The target is an ArsR family transcriptional regulator from Halobacteria: MSEEVAATSFEACLEALGHVERRRLLLSLLNGTSDEDRAVTLDQLDSDAEDETLKLSMHHVHLPKLEESGFIDANRQEHFVTRGPRFNEIQPLLELLDNNRGQLPDGWV

The starting binder is an antibody Fv: VH: QITLKESGPTLVKPTQTLTLTCTVSGFSLTLYRVHWIRQPPGKALEWLGVIAPKGITGYNAAFMSRLTITKDNSKNQVVLTMNNMDPVDTATYYCARDDNVPYSFDYWGQGTLVTVSS VL: DIQMTQSPSSLSASVGDRVTITCKASQDVRDAVAWYQQKPGKAPKLLIYDASNRFTGVPDRFSGSGYGTDFTFTISSLQPEDIATYFCQQDRYQPWTFGQGTKLEIK

In silico complex, binder last:
């Protein structure tokens, strides 16, 4: 484990991945096509939410946590969530998970 | 209208610190990322780094030990600081905005040539 | 870092010609490629993003295509004002990297 300039650590990456909704969002940003969309829209996040508690936690817990770590940028005026300035630091771990889906527990996303 | 403009010294001596200011208009630094990109004479463009709306930075690993990007949202200014300049750092320095996703640089400043020599 | 290799490095064509420039990425970048026009002494201008989408105000004679590692930029009917250097850029993996450019001249 190497120490990152600006304090991004493996522990910070694992914490970001520690919730299914954060994993789903980060994988969408990893694998999303840019042909028709600028990013993951806030309307899409809201319509994908199963209930009001999930919608509130996405906006008040998950987006802020990912944004604070630099993995996403949440642009509430333009209504998009995009890759953040440090997405490259979590991207290898996301790719490792994505490439090994068959070894992961059901419901990991 | 969206504009970006670089300002700062055009000549620095080896080992000195370069400080460049990008002044933006027509968009908010609280909503858009701003990048620094340079072009050595006759060579390809090189991406240096970015500052996000919330102030978090990302840097090209090749420059990260010498490079700091900061901003002042109320002054519409993004500042590049690059330590220990060397003649190989002679380049035209640009600031640019991206269009959120993908990281395509939709508006650029006109650039400022910085020459590093004794 | 992902290398972006353009060809040709320079080319001359006549007004009205179809011009094609290619860019090859050293690894899969999906459709995350942009194309820029840069005139001497000026900043680059964005023409194409996401491999094939024209940026606002860009004439429809400019187009792009490709996916993965092989990308093509086309000017369908060359105009005198198109004298410039053209660059590709990938934005899938940081650091964002640029091709060396193709200098386009008119005969």
């Amino acid at each position: 484990m190497s120490e990152e300039v600006a304090a991004t650590s493996f522990e910070a990456c694992l914490e970001a991945l520690g919730h299914v909704e954060r994993r789903r969002l980060l994988l969408s940003l990893l694998n999303g096509t840019s042909d028709e969309d600028r990013a993951v829209t806030l309307d899409q996040l809201d319509s994908d939410a199963e209930d009001e508690t999930l919608k509130l936690s996405m906006h008040h817990v998950h987006l802020p946590k990912l944004e604070e770590s630099g993995f996403i940028d949440a642009n509430r005026q333009e209504h998009f969530v995009t890759r953040g300035p440090r997405f490259n630091e979590i991207q290898p771990l996301l790719e490792l998970l994505d490439n090994n889906r068959g070894q992961l527990p059901d419901g990991w996303v | 209208q969206i504009t970006l403009k670089e300002s700062g010294p055009t000549l620095v001596k080896p080992t000195q610190t370069l400080t460049l200011t990008c002044t933006v208009s027509g968009f908010s630094l609280t909503l858009y990322r701003v990048h620094w990109i340079r072009q050595p004479p006759g060579k390809a463009l090189e991406w240096l780094g970015v500052i996000a709306p919330k102030g978090i930075t990302g840097y090209n690993a090749a420059f990260m030990s010498r490079l700091t990007i900061t901003k002042d949202n109320s002054k519409n200014q993004v500042v590049l600081t690059m330590n220990n300049m060397d003649p190989v750092d002679t380049a035209t320095y640009y600031c640019a905005r991206d269009d959120n996703v993908p990281y395509s640089f939709d508006y650029w400043g006109q650039g400022t040539l910085v020459t590093v020599s004794s | 870092d992902i290398q972006m290799t353009q060809s040709p490095s320079s080319l001359s064509a006549s007004v009205g010609d179809r011009v094609t420039i290619t860019c090859k990425a050293s690894q899969d970048v999906r459709d995350a490629v942009a194309w820029y026009q840069q005139k001497p002494g000026k900043a680059p201008k964005l023409l194409i993003y996401d491999a094939s989408n024209r940026f606002t105000g860009v004439p429809d004679r400019f187009s792009g295509s490709g996916y993965g590692t092989d990308f093509t930029f086309t000017i369908s009917s060359l105009q005198p004002e198109d004298i410039a250097t053209y660059f590709c850029q990938q934005d899938r993996y940081q650091p964002w990297t640029f091709g060396q450019g193709t200098k386009l001249e008119i005969k």

The heavy chain sits over the target's Asp73 strand and the stretch from Arg83 to Arg86, while the light chain reaches Leu30 to Asp35 and the helix from Asn88 to Glu95. Binder residues are prefixed H: or L: and numbered sequentially along each chain; unprefixed residues belong to the target. All structures and binding effects come from computation, not measurement.

Trial 1. In CDR-L1, L:Asp31 hydrogen-bonds to Ser34 and lies near the similarly charged Asp35. What does L:Asp31→Asn do?

Result: Predicted binding is essentially unchanged, so the starting design remains the incumbent, or running best. Asparagine simply rests against Ser34, and the lost hydrogen bond may offset any relief from repulsion.

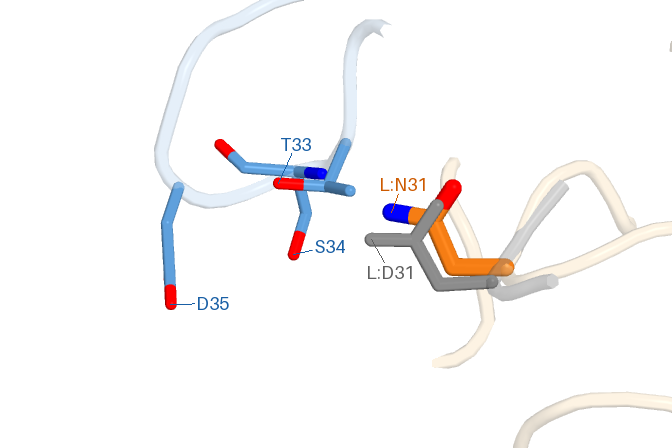
L:Asp31→Asn is shown near Ser34 and Asp35, with the old side chain gray, the new one orange and target residues blue. Throughout, dashed lines are the polar contacts of just the one model drawn; only those that persist from model to model count as bonds in the text.

Trial 2. In CDR-H1, H:Arg33 forms a salt bridge with Asp73 and hydrogen-bonds to the Arg83 backbone. How does H:Arg33→Lys fare?

Result: Predicted binding is weaker. Lysine keeps the salt bridge but loses the backbone bond, suggesting that arginine's branched head serves both partners better.

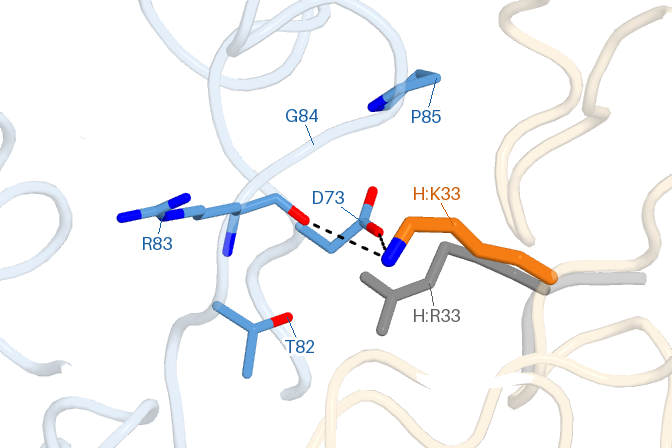
H:Arg33→Lys is shown with Asp73 and Arg83.

Trial 3. H:Tyr103 in CDR-H3 lies against Arg83 and hydrogen-bonds to its backbone. What follows from H:Tyr103→Val?

Result: Predicted binding holds level. Valine makes no lasting target contact, so the tyrosine's interactions appear dispensable here.

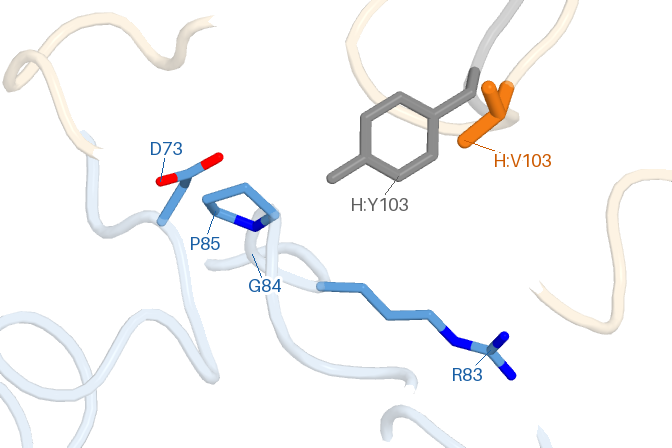
H:Tyr103→Val appears with Arg83, Gly84 and Pro85.

Trial 4. H:Asn100 in CDR-H3 grazes Asn75 and Thr82. What is the effect of H:Asn100→Gly?

Result: There is little change in predicted binding. Glycine brushes Ala39 and Thr82, and new packing elsewhere, including H:Pro102 against Arg38, may balance two lost light-chain hydrogen bonds.

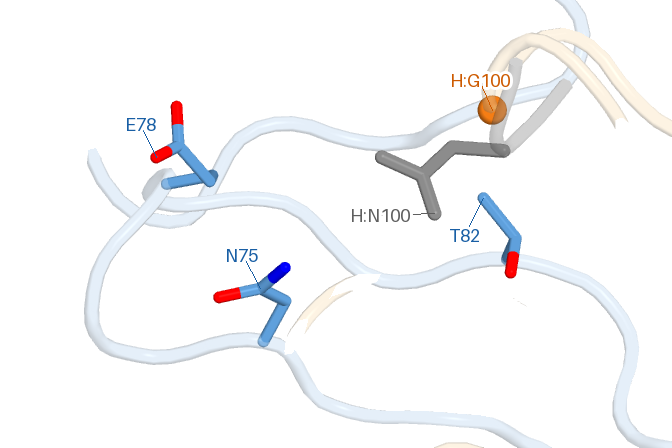
H:Asn100→Gly is drawn with Asn75 and Thr82.

Trial 5. L:Ala32 in CDR-L1 has no stable contact with the target. What happens with L:Ala32→Glu?

Result: Predicted binding is stronger, and this variant becomes the incumbent. Glutamate lies against Arg38 and forms salt bridges with both Arg38 and Arg83. Pairing with these positive charges probably outweighs the backbone hydrogen bonds lost by L:Arg30 and L:Arg92.

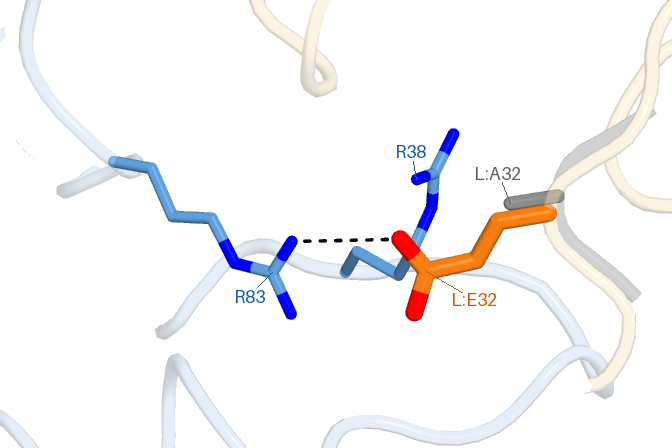
L:Ala32→Glu is shown with Arg38 and Arg83.

Trial 6. In the new incumbent, H:Tyr103 still bonds to the Arg83 backbone. How does H:Tyr103→Phe compare?

Result: Predicted binding is about the same. Phenylalanine, lacking the hydroxyl, leans on Arg83 without that bond, again implying that the bond adds little.

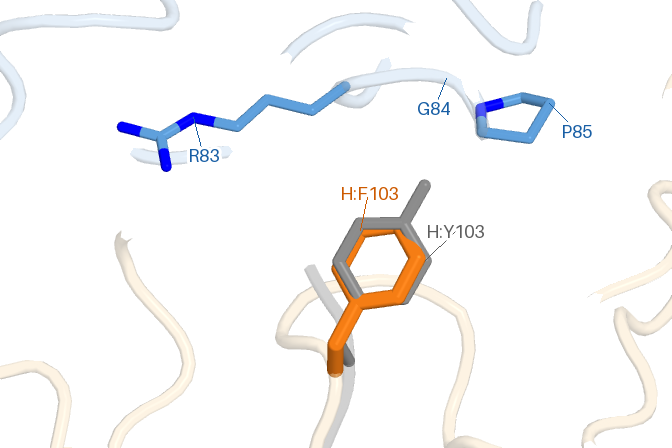
H:Tyr103→Phe appears with Arg83, Gly84 and Pro85.

Trial 7. The framework residue L:Tyr49 makes no persistent target contact. What does L:Tyr49→Phe do?

Result: Predicted binding hardly moves. Phenylalanine is equally disengaged, although L:Arg30 regains its bond to the Asn31 backbone.

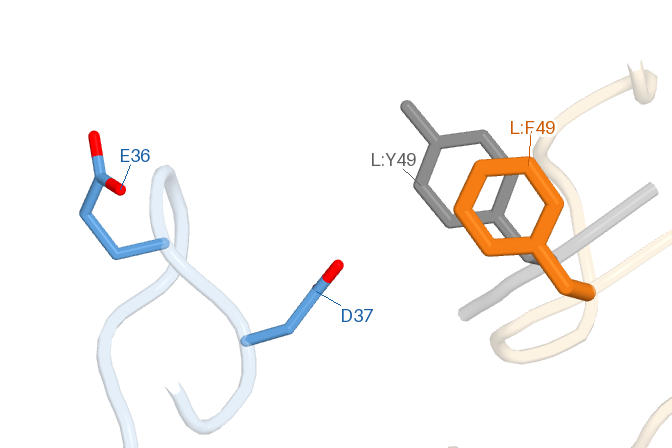
L:Tyr49→Phe is drawn with Glu36 and Asp37.

Trial 8. L:Asp91 in CDR-L3 forms a salt bridge with Arg38. What comes of L:Asp91→Asn?

Result: The substitution gives stronger predicted binding and is carried forward. Asparagine holds Arg38 through a hydrogen bond. With L:Glu32 already paired to that arginine, a neutral partner may reduce the crowding of negative charges.

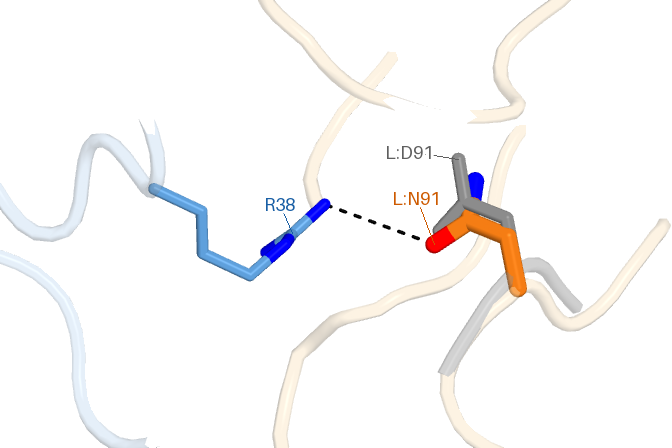
L:Asp91→Asn is shown with Arg38.

Trial 9. H:Arg33 now bonds to Thr82 as well as Asp73 and the Arg83 backbone. How does H:Arg33→Lys fare in this setting?

Result: Predicted binding is far weaker. Lysine retains the Asp73 and Arg83 interactions but loses Thr82, the binder shifts, and L:Asn91 releases Arg38. Positive charge alone seems insufficient to hold the arrangement.

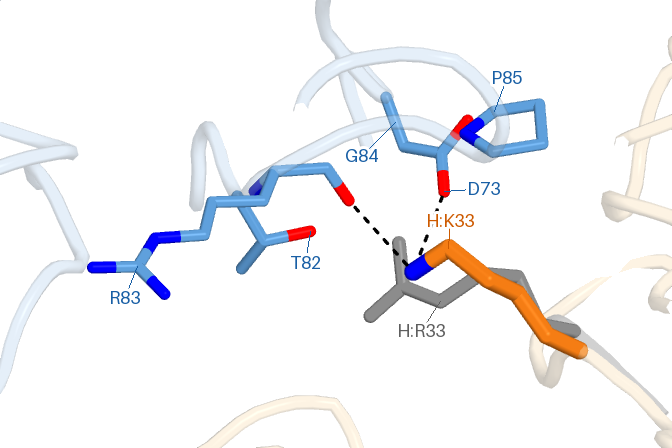
H:Arg33→Lys appears with Asp73, Thr82 and Arg83.

Trial 10. H:Ile56 in CDR-H2 nestles against Gly70, Pro85 and Arg86. What is the effect of H:Ile56→Gly?

Result: Much weaker predicted binding follows. Glycine only skims Pro85, and the binder moves on the target. Contacts gained elsewhere apparently cannot replace isoleucine's nonpolar bulk against these loops.

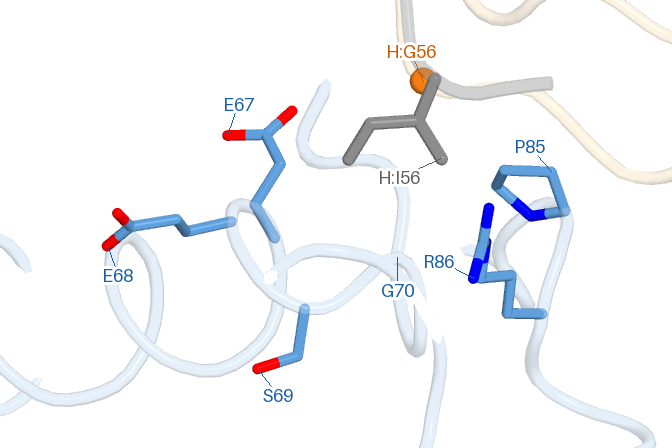
H:Ile56→Gly is drawn with Gly70, Pro85 and Arg86.

Trial 11. L:Phe55 in CDR-L2 lies away from the target. What happens with L:Phe55→His?

Result: Predicted binding stays much as it was, consistent with histidine also being out of reach.

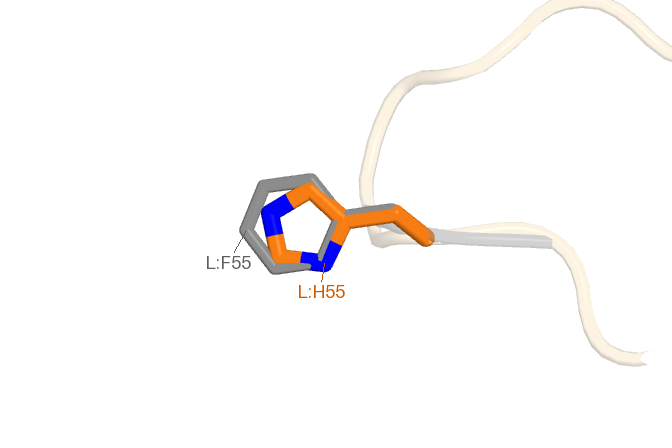
L:Phe55→His is shown with no target residue close enough to draw.

Trial 12. H:Arg33 links Asp73, Thr82 and the Arg83 backbone. What does H:Arg33→Asn do?

Result: This variant has far weaker predicted binding. Asparagine manages only a hydrogen bond to Asp73. Together with the lysine trials, this suggests that the site needs arginine's combination of reach, charge and multiple hydrogen-bond donors.

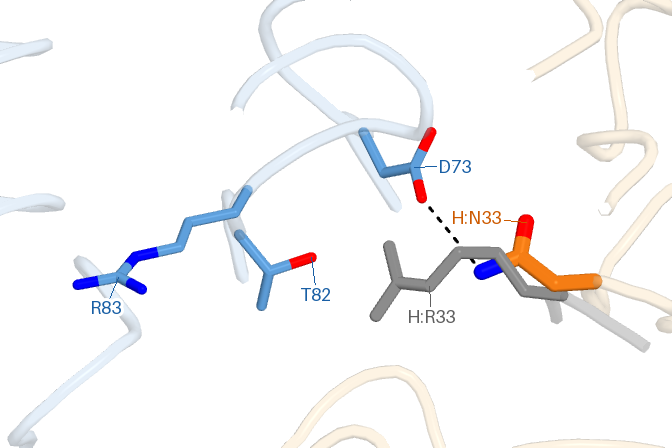
H:Arg33→Asn appears with Asp73, Thr82 and Arg83.

Trial 13. L:Asp50 in CDR-L2 forms a salt bridge with Arg38 but sits near the negative Asp37. How does L:Asp50→Glu compare?

Result: Predicted binding is comparable. The longer acid trades the salt bridge for packing against Arg38 and remains close to Asp37, so any repulsion probably persists.

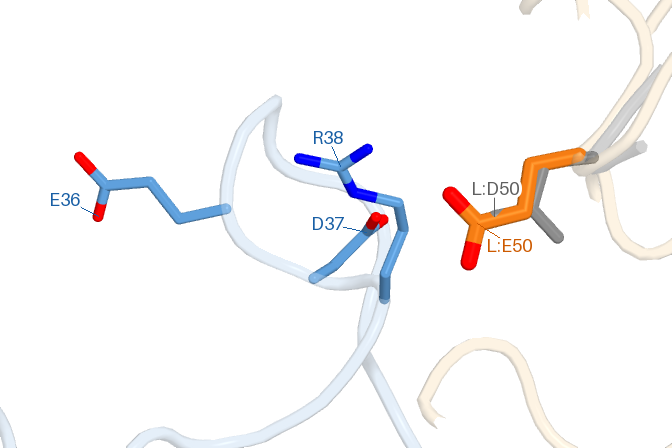
L:Asp50→Glu is drawn with Asp37 and Arg38.

Trial 14. H:Ala52 in CDR-H2 rests on Pro85. What follows from H:Ala52→Gly?

Result: Predicted binding becomes stronger, making this the incumbent. Glycine scarcely meets Pro85, and H:Ile56 also leaves that proline, but H:Arg33 now packs against it and H:Tyr103 against Arg83. Removing the methyl group may let these neighbours settle more closely onto the target.

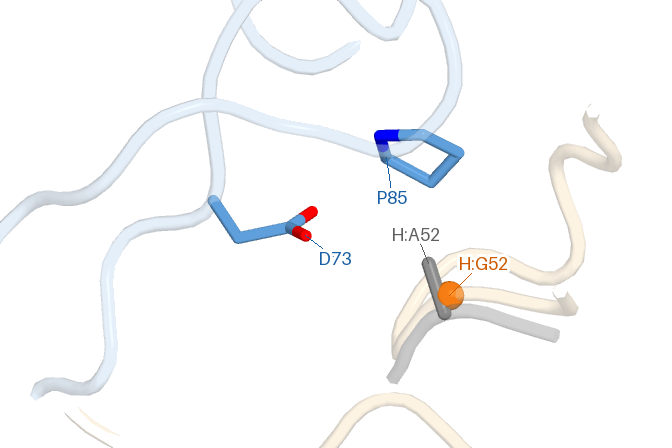
H:Ala52→Gly is shown with Asp73 and Pro85.

Trial 15. The adjacent H:Pro53 sits against Asp73. What comes of H:Pro53→His?

Result: The substitution leaves predicted binding weaker. Histidine touches Asp73, Ala74 and Asn75 and bonds to the Ala74 backbone, but H:Arg33 loses its packing with Pro85. That loss, or the loss of proline's rigidity, may cost more than the new contacts provide.

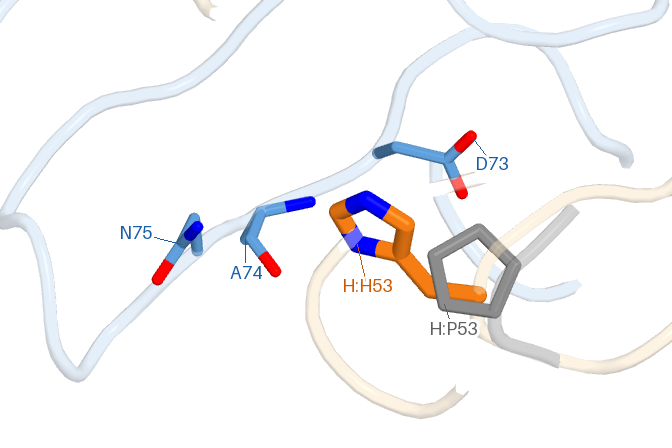
H:Pro53→His appears with Asp73, Ala74 and Asn75.

Trial 16. L:Asp31 no longer has a consistent target contact in the incumbent. What does L:Asp31→Asn do now?

Result: Predicted binding is again unchanged. Asparagine finds no partner either, while L:Arg30 switches its hydrogen bond from the side chain of the target's Asn31 to its backbone.

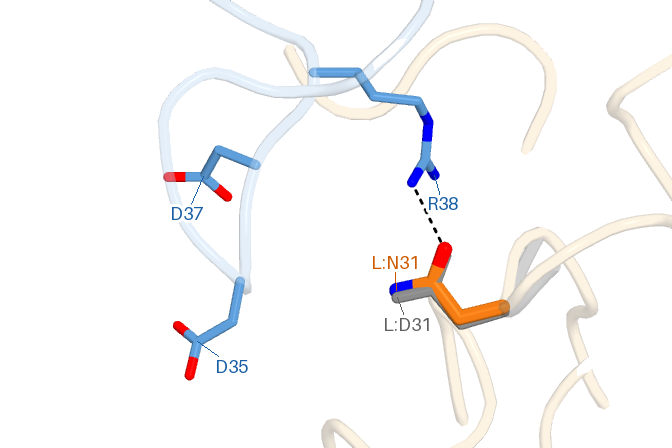
L:Asp31→Asn is drawn with Asp35, Asp37 and Arg38.

Trial 17. L:Arg92 in CDR-L3 makes backbone-mediated hydrogen bonds with Leu30 and Gln91, pairs with Glu95 and lies near the positive Arg83. How does L:Arg92→Tyr fare?

Result: Predicted binding remains similar. Tyrosine rests on Leu30, keeps the Gln91 bond and hydrogen-bonds to Glu95. Less repulsion from Arg83 may compensate for the missing salt bridge.

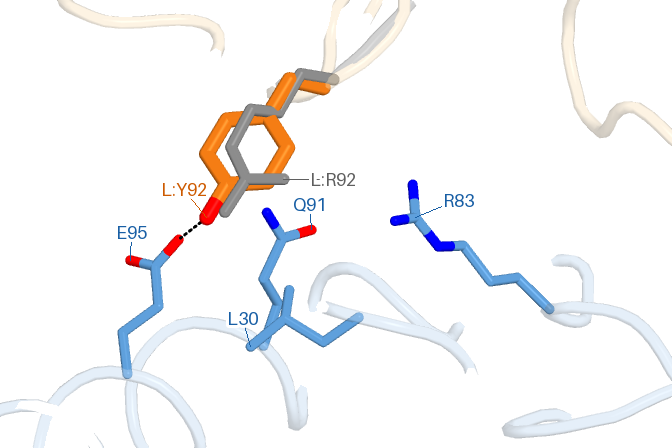
L:Arg92→Tyr is shown with Leu30, Arg83, Gln91 and Glu95.

Trial 18. L:Asp31 remains without a regular target partner. What is the effect of L:Asp31→Ser?

Result: No clear change in predicted binding emerges. Serine hydrogen-bonds to Arg38 while L:Glu32 loses its salt bridge to that residue, plausibly an even exchange.

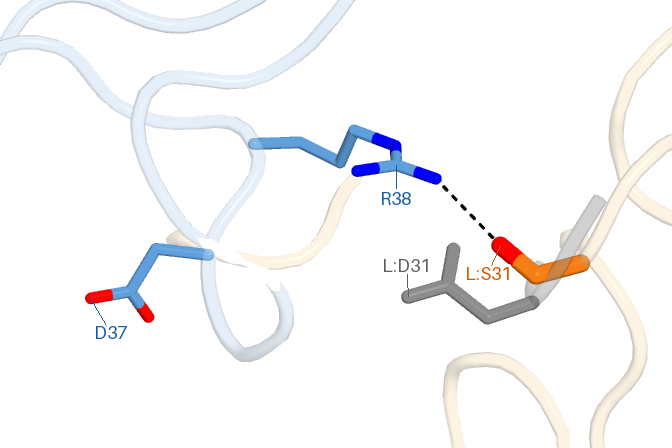
L:Asp31→Ser appears with Asp37 and Arg38.

The best design overall carries L:Ala32→Glu + L:Asp91→Asn + H:Ala52→Gly, and its predicted binding is far stronger than that of the start.

Its sequence is: VH: QITLKESGPTLVKPTQTLTLTCTVSGFSLTLYRVHWIRQPPGKALEWLGVIGPKGITGYNAAFMSRLTITKDNSKNQVVLTMNNMDPVDTATYYCARDDNVPYSFDYWGQGTLVTVSS VL: DIQMTQSPSSLSASVGDRVTITCKASQDVRDEVAWYQQKPGKAPKLLIYDASNRFTGVPDRFSGSGYGTDFTFTISSLQPEDIATYFCQQNRYQPWTFGQGTKLEIK

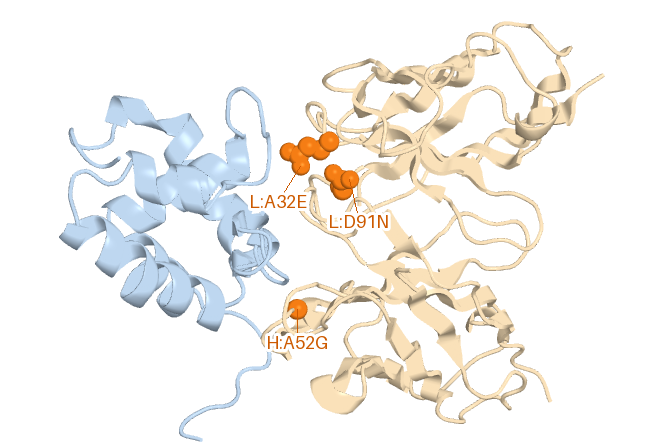
The final complex shows the target in pale blue and the binder in pale orange, with side chains that differ from the start as orange spheres.

On the heavy chain, the predictions favor arginine at H:33 to connect Asp73, Thr82 and the Arg83 backbone, and nonpolar bulk such as isoleucine at H:56 against Gly70 and Arg86. Glycine is preferred at H:52 beside Pro85, followed by proline at H:53. On the light chain, they favor glutamate at L:32 to bridge Arg38 and Arg83, with a neutral hydrogen-bonding asparagine at L:91. Positions H:100, H:103, L:31, L:49, L:50, L:55 and L:92 tolerate the substitutions tried without clear gain. The changes to avoid are replacing H:Arg33, even with lysine, stripping the side chain from H:Ile56, and exchanging H:Pro53 for histidine despite its extra contacts.